A minibinder against the sarcoplasmic calcium-binding protein of Mytilus

A valine on one of the target's helices was the landmark of this site, a small hydrophobic side chain in largely polar and charged surroundings. The target was the sarcoplasmic calcium-binding protein from Mytilus, and the binder was a helical protein of 63 residues. All structures and binding outcomes described here were computed, and none was measured.

The target sequence was: MDYLKKKWALWYRSLDVNHDGSVSFDDVKECQRKFVELNQLTSEKIEQIRADVEKWWTTFILPSKDATVTMEKFLEKLAEEYKSDKGAFVQKMNTCFSTILNVFDTNADREISVEELIISFKAFGQDNEKLIRQNFVLMEPKNETVPLQQVVNAWVQFTTCADETKKDVIRDSFE

The starting binder was: QPPRYSEEDVYDLVRDHRDEIYRATRSSPEDRELYQRAVEALFRKEFDEAMEILEEFLRRISQ

Predicted complex (target, then binder):
Amino acid sequence: MDYLKKKWALWYRSLDVNHDGSVSFDDVKECQRKFVELNQLTSEKIEQIRADVEKWWTTFILPSKDATVTMEKFLEKLAEEYKSDKGAFVQKMNTCFSTILNVFDTNADREISVEELIISFKAFGQDNEKLIRQNFVLMEPKNETVPLQQVVNAWVQFTTCADETKKDVIRDSFE
Amino acid sequence: QPPRYSEEDVYDLVRDHRDEIYRATRSSPEDRELYQRAVEALFRKEFDEAMEILEEFLRRISQ
């Protein structure tokens, strides 16, 4: 459990997009702003992307638009869900990361480029481009992409695998 | 000059040493920096350069 909580704390730090020490709707706005800017999106796509990002946040992270989630509350919620029904927790994490990665897959081809991966981390306040490129190469891309589900599986392992002896590409993408 | 190596050749070498690379880059900042130079060459499409650096990296971590 301590190892999982350490990984969930890394995730929380990325969710604190504006680095103000808590997770709230201000982080949603900053995530939206960064994603739109980094992708140079057209006006038609901007509103759909903003809506999809907000939906993800309010479905998986924030209980309401006016909520503030502390590190302590975030870790407690995940730990309770994990202990209550690990199988359901794994399914929820798969849905969670599938949903947001589909938003980042802007050409909708079910493949993730290194540029899309870098943008996903930057939209969540993590500027780890060199480390992400290193890890992308180890994911054995073909035609300069990896399957979207491979990235989802890596995030699911990150949030659900308590065995710290297992390789964890997402854990190792955080400084 | 046409390159001696393809992109596939670089990825084949990484795949064949994937566990070694993972361990070395996790445990040594110096090894990680050398590997980073190979990765940068790969993304610049300089496959001969990437292979040369990667081979040097693999020699160093095998000592």
């Amino acid at each position: 459990m301590d190892y999982l909580k350490k990984k969930w704390a890394l995730w929380y730090r990325s969710l604190d997009v504006n680095h103000d020490g808590s997770v709230s709707f201000d982080d949603v706005k900053e995530c939206q702003r960064k994603f739109v800017e980094l992708n140079q999106l057209t006006s038609e796509k901007i509103e759909q992307i903003r809506a999809d990002v907000e939906k993800w946040w309010t479905t998986f992270i924030l209980p309401s638009k006016d909520a503030t989630v502390t590190m302590e509350k975030f870790l407690e919620k995940l730990a309770e869900e994990y202990k209550s029904d690990k199988g359901a927790f794994v399914q929820k994490m798969n849905t969670c990361f599938s949903t947001i990665l589909n938003v980042f897959d802007t050409n909708a081809d079910r493949e993730i480029s290194v540029e899309e991966l870098i943008i996903s981390f930057k939209a969540f306040g993590q500027d780890n481009e060199k480390l992400i490129r290193q890890n992308f190469v180890l994911m054995e891309p073909k035609n300069e992409t990896v399957p979207l589900q491979q990235v989802v599986n890596a995030w699911v392992q990150f949030t659900t695998c308590a065995d710290e002896t297992k390789k964890d590409v997402i854990r190792d993408s955080f400084e | 000059q046409p390159p001696r190596y393809s992109e596939e050749d670089v990825y084949d070498l990484v795949r064949d040493h994937r566990d070694e690379i993972y361990r070395a880059t996790r445990s040594s900042p110096e090894d990680r920096e050398l590997y980073q130079r190979a990765v940068e060459a790969l993304f610049r499409k300089e496959f001969d350069e990437a292979m040369e650096i990667l081979e040097e990296f693999l020699r160093r971590i095998s000592q």

That valine was the target's Val137. In the starting model it was surrounded by Tyr11 and Val14 from the binder's first helix and by Val39, Leu42 and Phe43 from its second. The first helix also ran past the target's Leu138, Glu140, Lys167 and Asp172, while the second faced Lys130, Arg133 and Gln134. Each variant made a single change to the best design so far, which I call the parent.

The first variant, p.Arg15His in the binder's first helix, was predicted to outperform the starting design. Arg15 had rested against the target's loop residue Glu140 without forming a salt bridge. Histidine kept that packing and added a hydrogen bond, so the shorter side chain may have placed its donor better for the carboxylate. The binder's Tyr11 also settled against Glu140, and its Phe43 reached the target's Phe136. This variant became the parent.

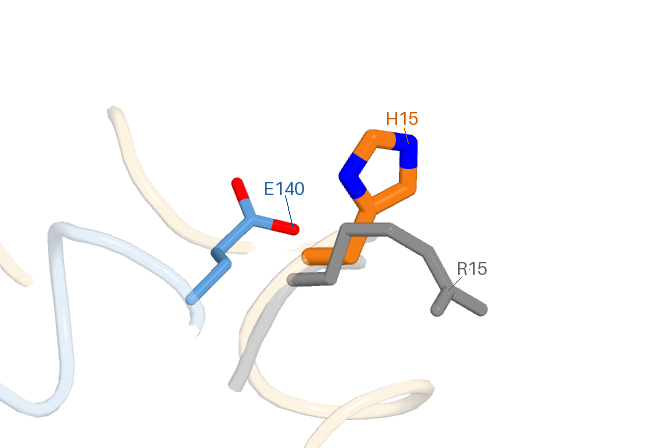
The p.Arg15His change beside the target's Glu140, with the old side chain in gray, the new one in orange and target residues in blue. These views use one predicted model apiece and draw its polar contacts as dashes; the text follows the consensus of the predictions, so the two can differ.

Modeling suggested that with p.Val39Tyr, in the second helix, the binder lost much of its affinity. Val39 had nestled against the target's Arg133, Gln134 and Val137. With tyrosine there, no reliable bound arrangement emerged, so there were no new contacts to inspect. Most likely the ring was too large for a space that valine already filled.

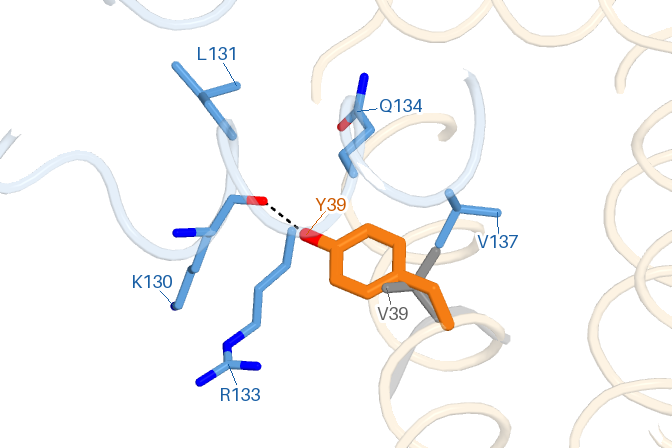
The p.Val39Tyr change with the target's Lys130, Leu131, Arg133, Gln134 and Val137.

What p.Tyr35Gly did was reduce predicted binding. The ring of Tyr35, also in the second helix, had lain against the target's Gln134, which glycine only grazed. The binder's neighboring Gln36 lost both its packing and its hydrogen bond to Gln134, although Tyr22 found a hydrogen bond to the backbone of the target's Asp168. The ring may have helped hold Gln134 in place, and glycine also tends to destabilize a helix.

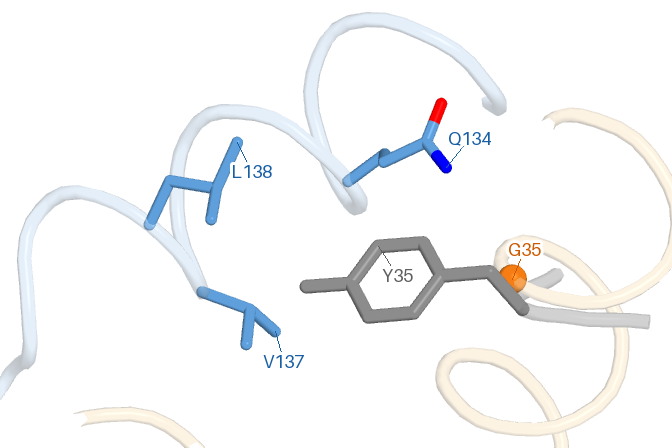
The p.Tyr35Gly change with the target's Gln134, Val137 and Leu138.

The p.Gln36Glu change seemed to hurt modeled binding. The binder's Gln36 had touched the target's Lys130 and Gln134 and hydrogen-bonded to the latter. Glutamate stayed against Lys130 and formed a salt bridge with it, but let go of Gln134, and the binder's Tyr11 came away from Glu140. An exposed ion pair, competing with water, was apparently poor compensation.

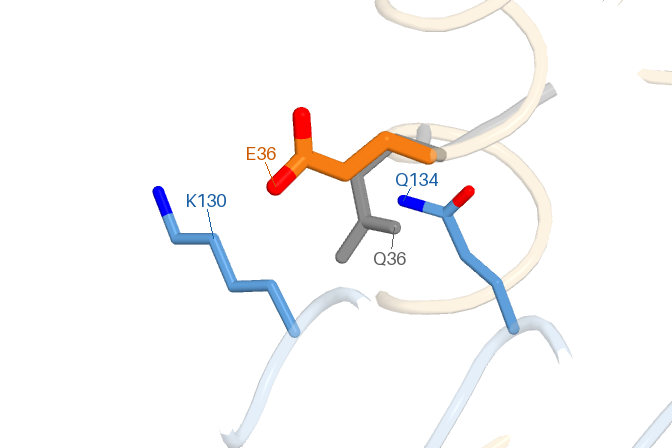
The p.Gln36Glu change with the target's Lys130 and Gln134.

At the same position, p.Gln36Ile yielded a binder predicted to be much looser than the parent. Isoleucine touched both Lys130 and Gln134 on the target, as glutamine had, but could not make the hydrogen bond. The binder's Tyr11 again left Glu140, while Tyr22 bonded to the Asp168 backbone. I inferred that a branched hydrocarbon suited this polar patch badly, even though it reached the same neighbors.

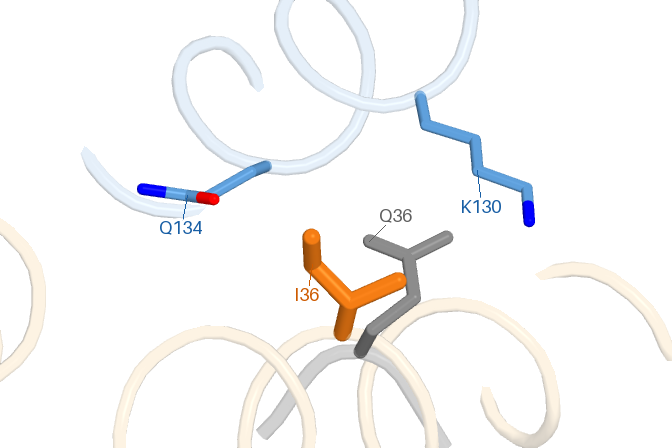
The p.Gln36Ile change with the target's Lys130 and Gln134.

The variant carrying p.Tyr11Trp, in the first helix, was predicted to fall far short of the parent. Tyr11 had spanned the target's Val137, Glu140 and Pro141. Tryptophan kept the valine and proline but lost Glu140. The binder's His15 also lost its hydrogen bond to that glutamate, and Phe43 left Phe136. The larger ring seemed to have undone the contacts that arrived with His15.

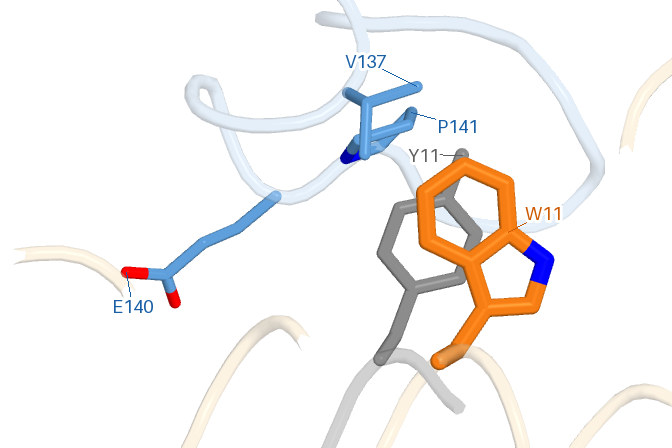
The p.Tyr11Trp change with the target's Val137, Glu140 and Pro141.

With p.Val39Asn, the modeling pointed to a large loss of affinity. Asparagine still met the target's Val137 but lacked valine's contacts with Arg133 and Gln134. Around it, the binder's Tyr11 left Glu140 and Gln36 left Lys130. New polar contacts appeared, from the binder's Thr25 to Gln134, Glu40 to Lys130 and Tyr22 to the Asp168 backbone, but did not make up the difference. Together with the tyrosine result, this suggested that position 39 needed to be both compact and nonpolar.

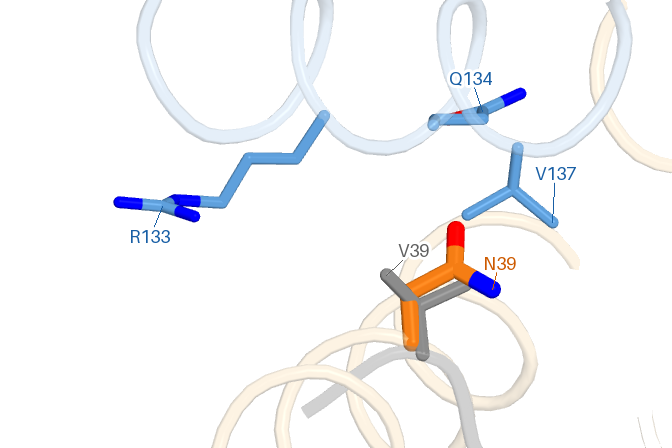
The p.Val39Asn change with the target's Arg133, Gln134 and Val137.

The effect of p.Arg18Glu, in the first helix, was to cut predicted binding sharply. Arg18 had sat between opposite charges on the target, forming a salt bridge with Glu140 while lying close to Lys167. Glutamate reversed the arrangement, pairing with Lys167 and placing its negative charge near Glu140. The binder's Tyr11 lost its hold on Glu140 too. Either charge had an unfavorable neighbor here, but repelling Glu140, which several binder residues contacted, appeared to be the costlier choice.

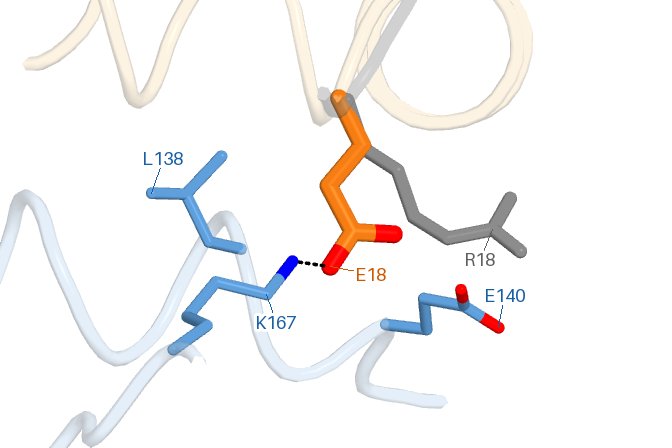
The p.Arg18Glu change with the target's Leu138, Glu140 and Lys167.

The p.Tyr11Ile change appeared to do substantial harm to modeled binding. Isoleucine kept the contacts with the target's Glu140 and Pro141 but no longer reached Val137. The binder's Val14 gained a contact with Leu138, but Arg18 lost its salt bridge to Glu140, and Asp12 came unfavorably close to that carboxylate. Tryptophan and isoleucine had each given up a different end of the patch, which suggested that tyrosine had the shape to cover it all.

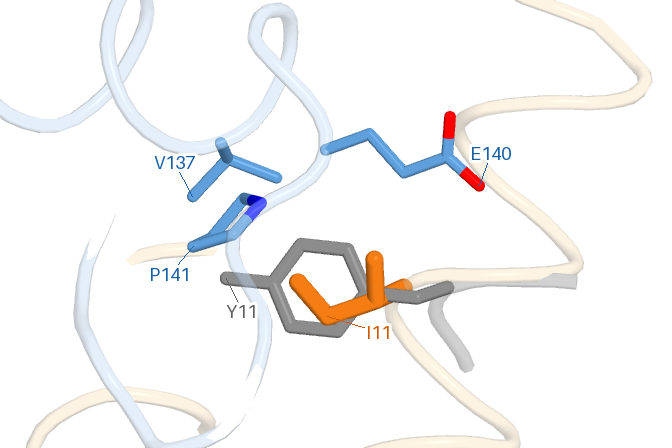
The p.Tyr11Ile change with the target's Val137, Glu140 and Pro141.

Applied to the second helix, p.Leu42Tyr gave a far weaker predicted binder. Tyrosine lay against the target's Val137 just as leucine had, so the differences were elsewhere. The binder's Tyr11 lost Val137 and gained a hydrogen bond to Glu140, while Tyr22 picked up Leu138 and the Asp168 backbone. The added bulk may have crowded Tyr11 off the valine. As with isoleucine at position 11, losing that contact went with a large setback.

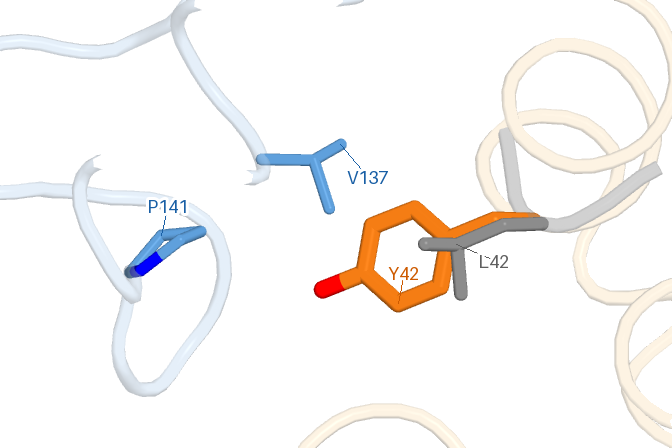
The p.Leu42Tyr change with the target's Val137 and Pro141.

The p.Lys45Arg variant, altered in the loop after the second helix, roughly matched the parent in the predictions. Lysine and arginine each formed a salt bridge with the target's Glu144, and nothing else shifted. Either positive side chain seemed to serve at this edge of the interface, and the parent kept Lys45.

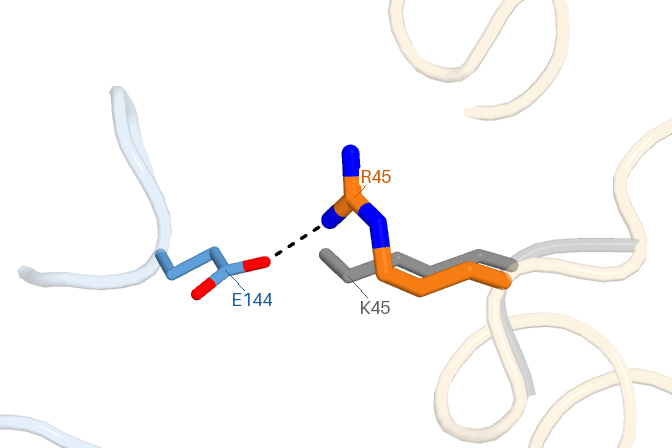
The p.Lys45Arg change with the target's Glu144.

Modeling indicated that the binder retained about the same affinity with p.Ser27Ala, in the first helix. Neither serine nor alanine made a persistent contact with the target, which probably explained the indifference. The binder's Tyr22 again bonded to the Asp168 backbone, with no evident benefit. The change was not carried forward.

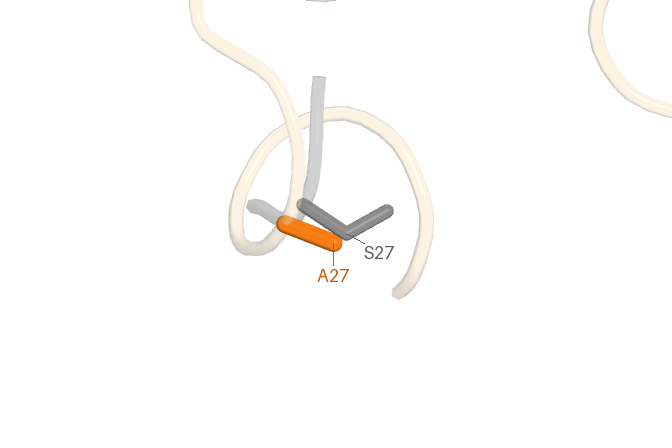
The p.Ser27Ala change, with no target residue near enough to be drawn.

What p.Gln36Asp did was weaken predicted binding. Aspartate kept a hydrogen bond to the target's Gln134, but the shorter side chain lost glutamine's packing against both Gln134 and Lys130. The binder's Tyr11 also slipped off Glu140, as it had with the other replacements here. The hydrogen bond alone therefore seemed insufficient. Of the side chains tried, only glutamine supplied both that bond and the packing.

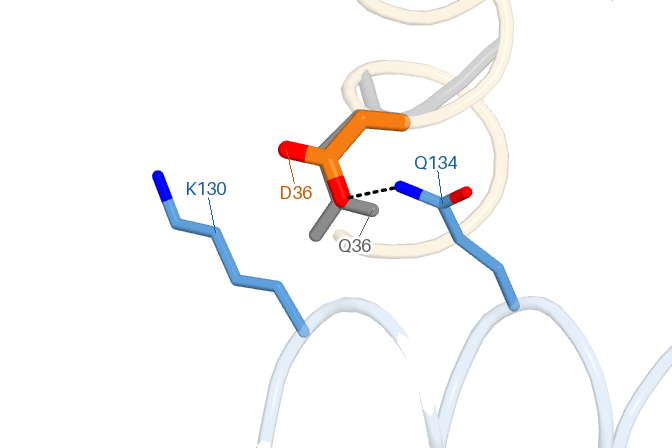
The p.Gln36Asp change with the target's Lys130 and Gln134.

The p.Ile21Arg change, in the first helix, seemed to damage modeled binding severely. Ile21 had made a hydrophobic contact with the target's Leu138, and with arginine the complex could not be modeled with confidence. No contacts could be compared, but a long, charged side chain was plausibly a poor partner for that leucine.

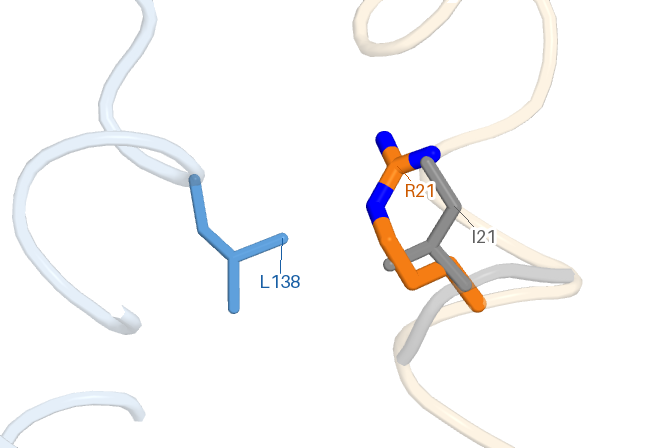
The p.Ile21Arg change with the target's Leu138.

Further along the same helix, p.Arg26Ile yielded a binder predicted to be about equivalent to the parent. Arg26 had leaned on the target's Asp172 and formed a salt bridge with it, whereas isoleucine made only a glancing contact. That peripheral ion pair apparently contributed little net binding, perhaps because it was well exposed to water. The parent kept Arg26.

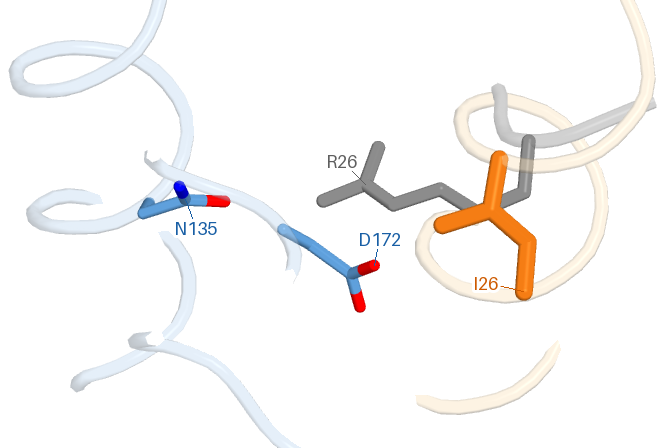
The p.Arg26Ile change with the target's Asn135 and Asp172.

The variant carrying p.Arg18Asn was predicted to outperform the parent. It gave up arginine's salt bridge to the target's Glu140, but also removed the positive charge beside Lys167. Asparagine hydrogen-bonded to both residues and to the backbone of Leu138. The binder's Tyr22 now packed against Leu138, and Tyr35 bonded to the backbone of Gln134. A neutral amide can both donate and accept hydrogen bonds, which probably let it satisfy opposite charges where arginine and glutamate each repelled one. This change was kept.

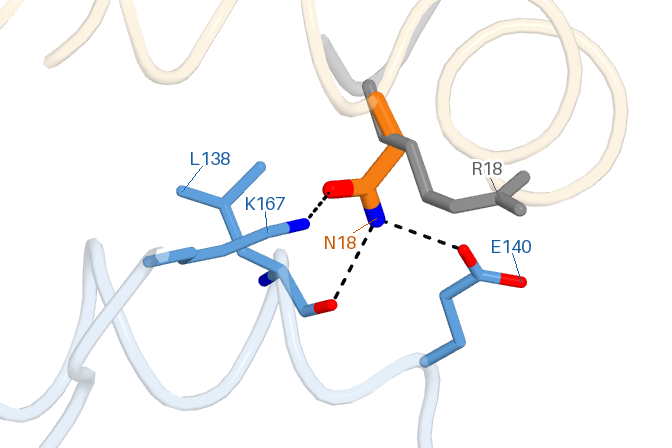
The p.Arg18Asn change with the target's Leu138, Glu140 and Lys167.

That variant, combining p.Arg15His and p.Arg18Asn, was the best of the run. It was predicted to bind far better than the starting design, with a confidently modeled interface.

Its sequence was: QPPRYSEEDVYDLVHDHNDEIYRATRSSPEDRELYQRAVEALFRKEFDEAMEILEEFLRRISQ

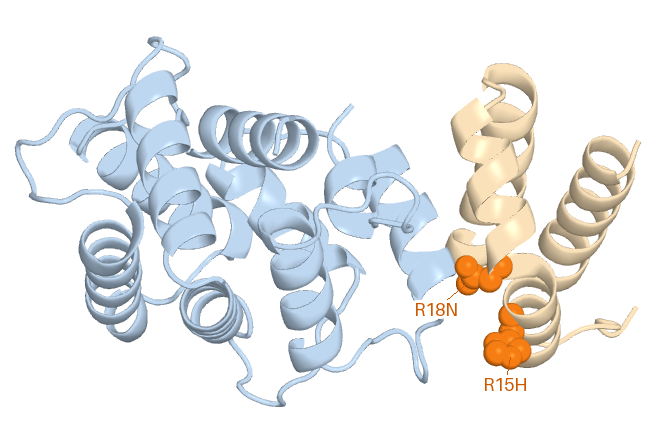
The final complex, with the target in pale blue, the binder in pale orange and the side chains that differ from the start as orange spheres.

Overall, the predictions favored a closely fitted hydrophobic center over the target's Val137 and Leu138. On the binder, that meant tyrosine at 11, a compact nonpolar residue at 39, leucine rather than a larger ring at 42, and isoleucine at 21. Val14 and Phe43 belonged to this center too, but were never varied. Nor were Asp19 and Tyr22, which held the region around the target's Lys167 and Asp172.

Around the center, the predictions favored well-placed hydrogen-bonding groups: histidine at 15 for the target's Glu140, asparagine at 18 between Glu140 and Lys167, and glutamine at 36, with Tyr35 beside it, for Gln134. Binder positions 26, 27 and 45 tolerated the changes tried. The predictions argued against extra bulk at 11, 39 or 42, polar or charged groups at 39 or 21, a negative charge at 18, and any trade of the snug contacts at Gln134 for an exposed salt bridge.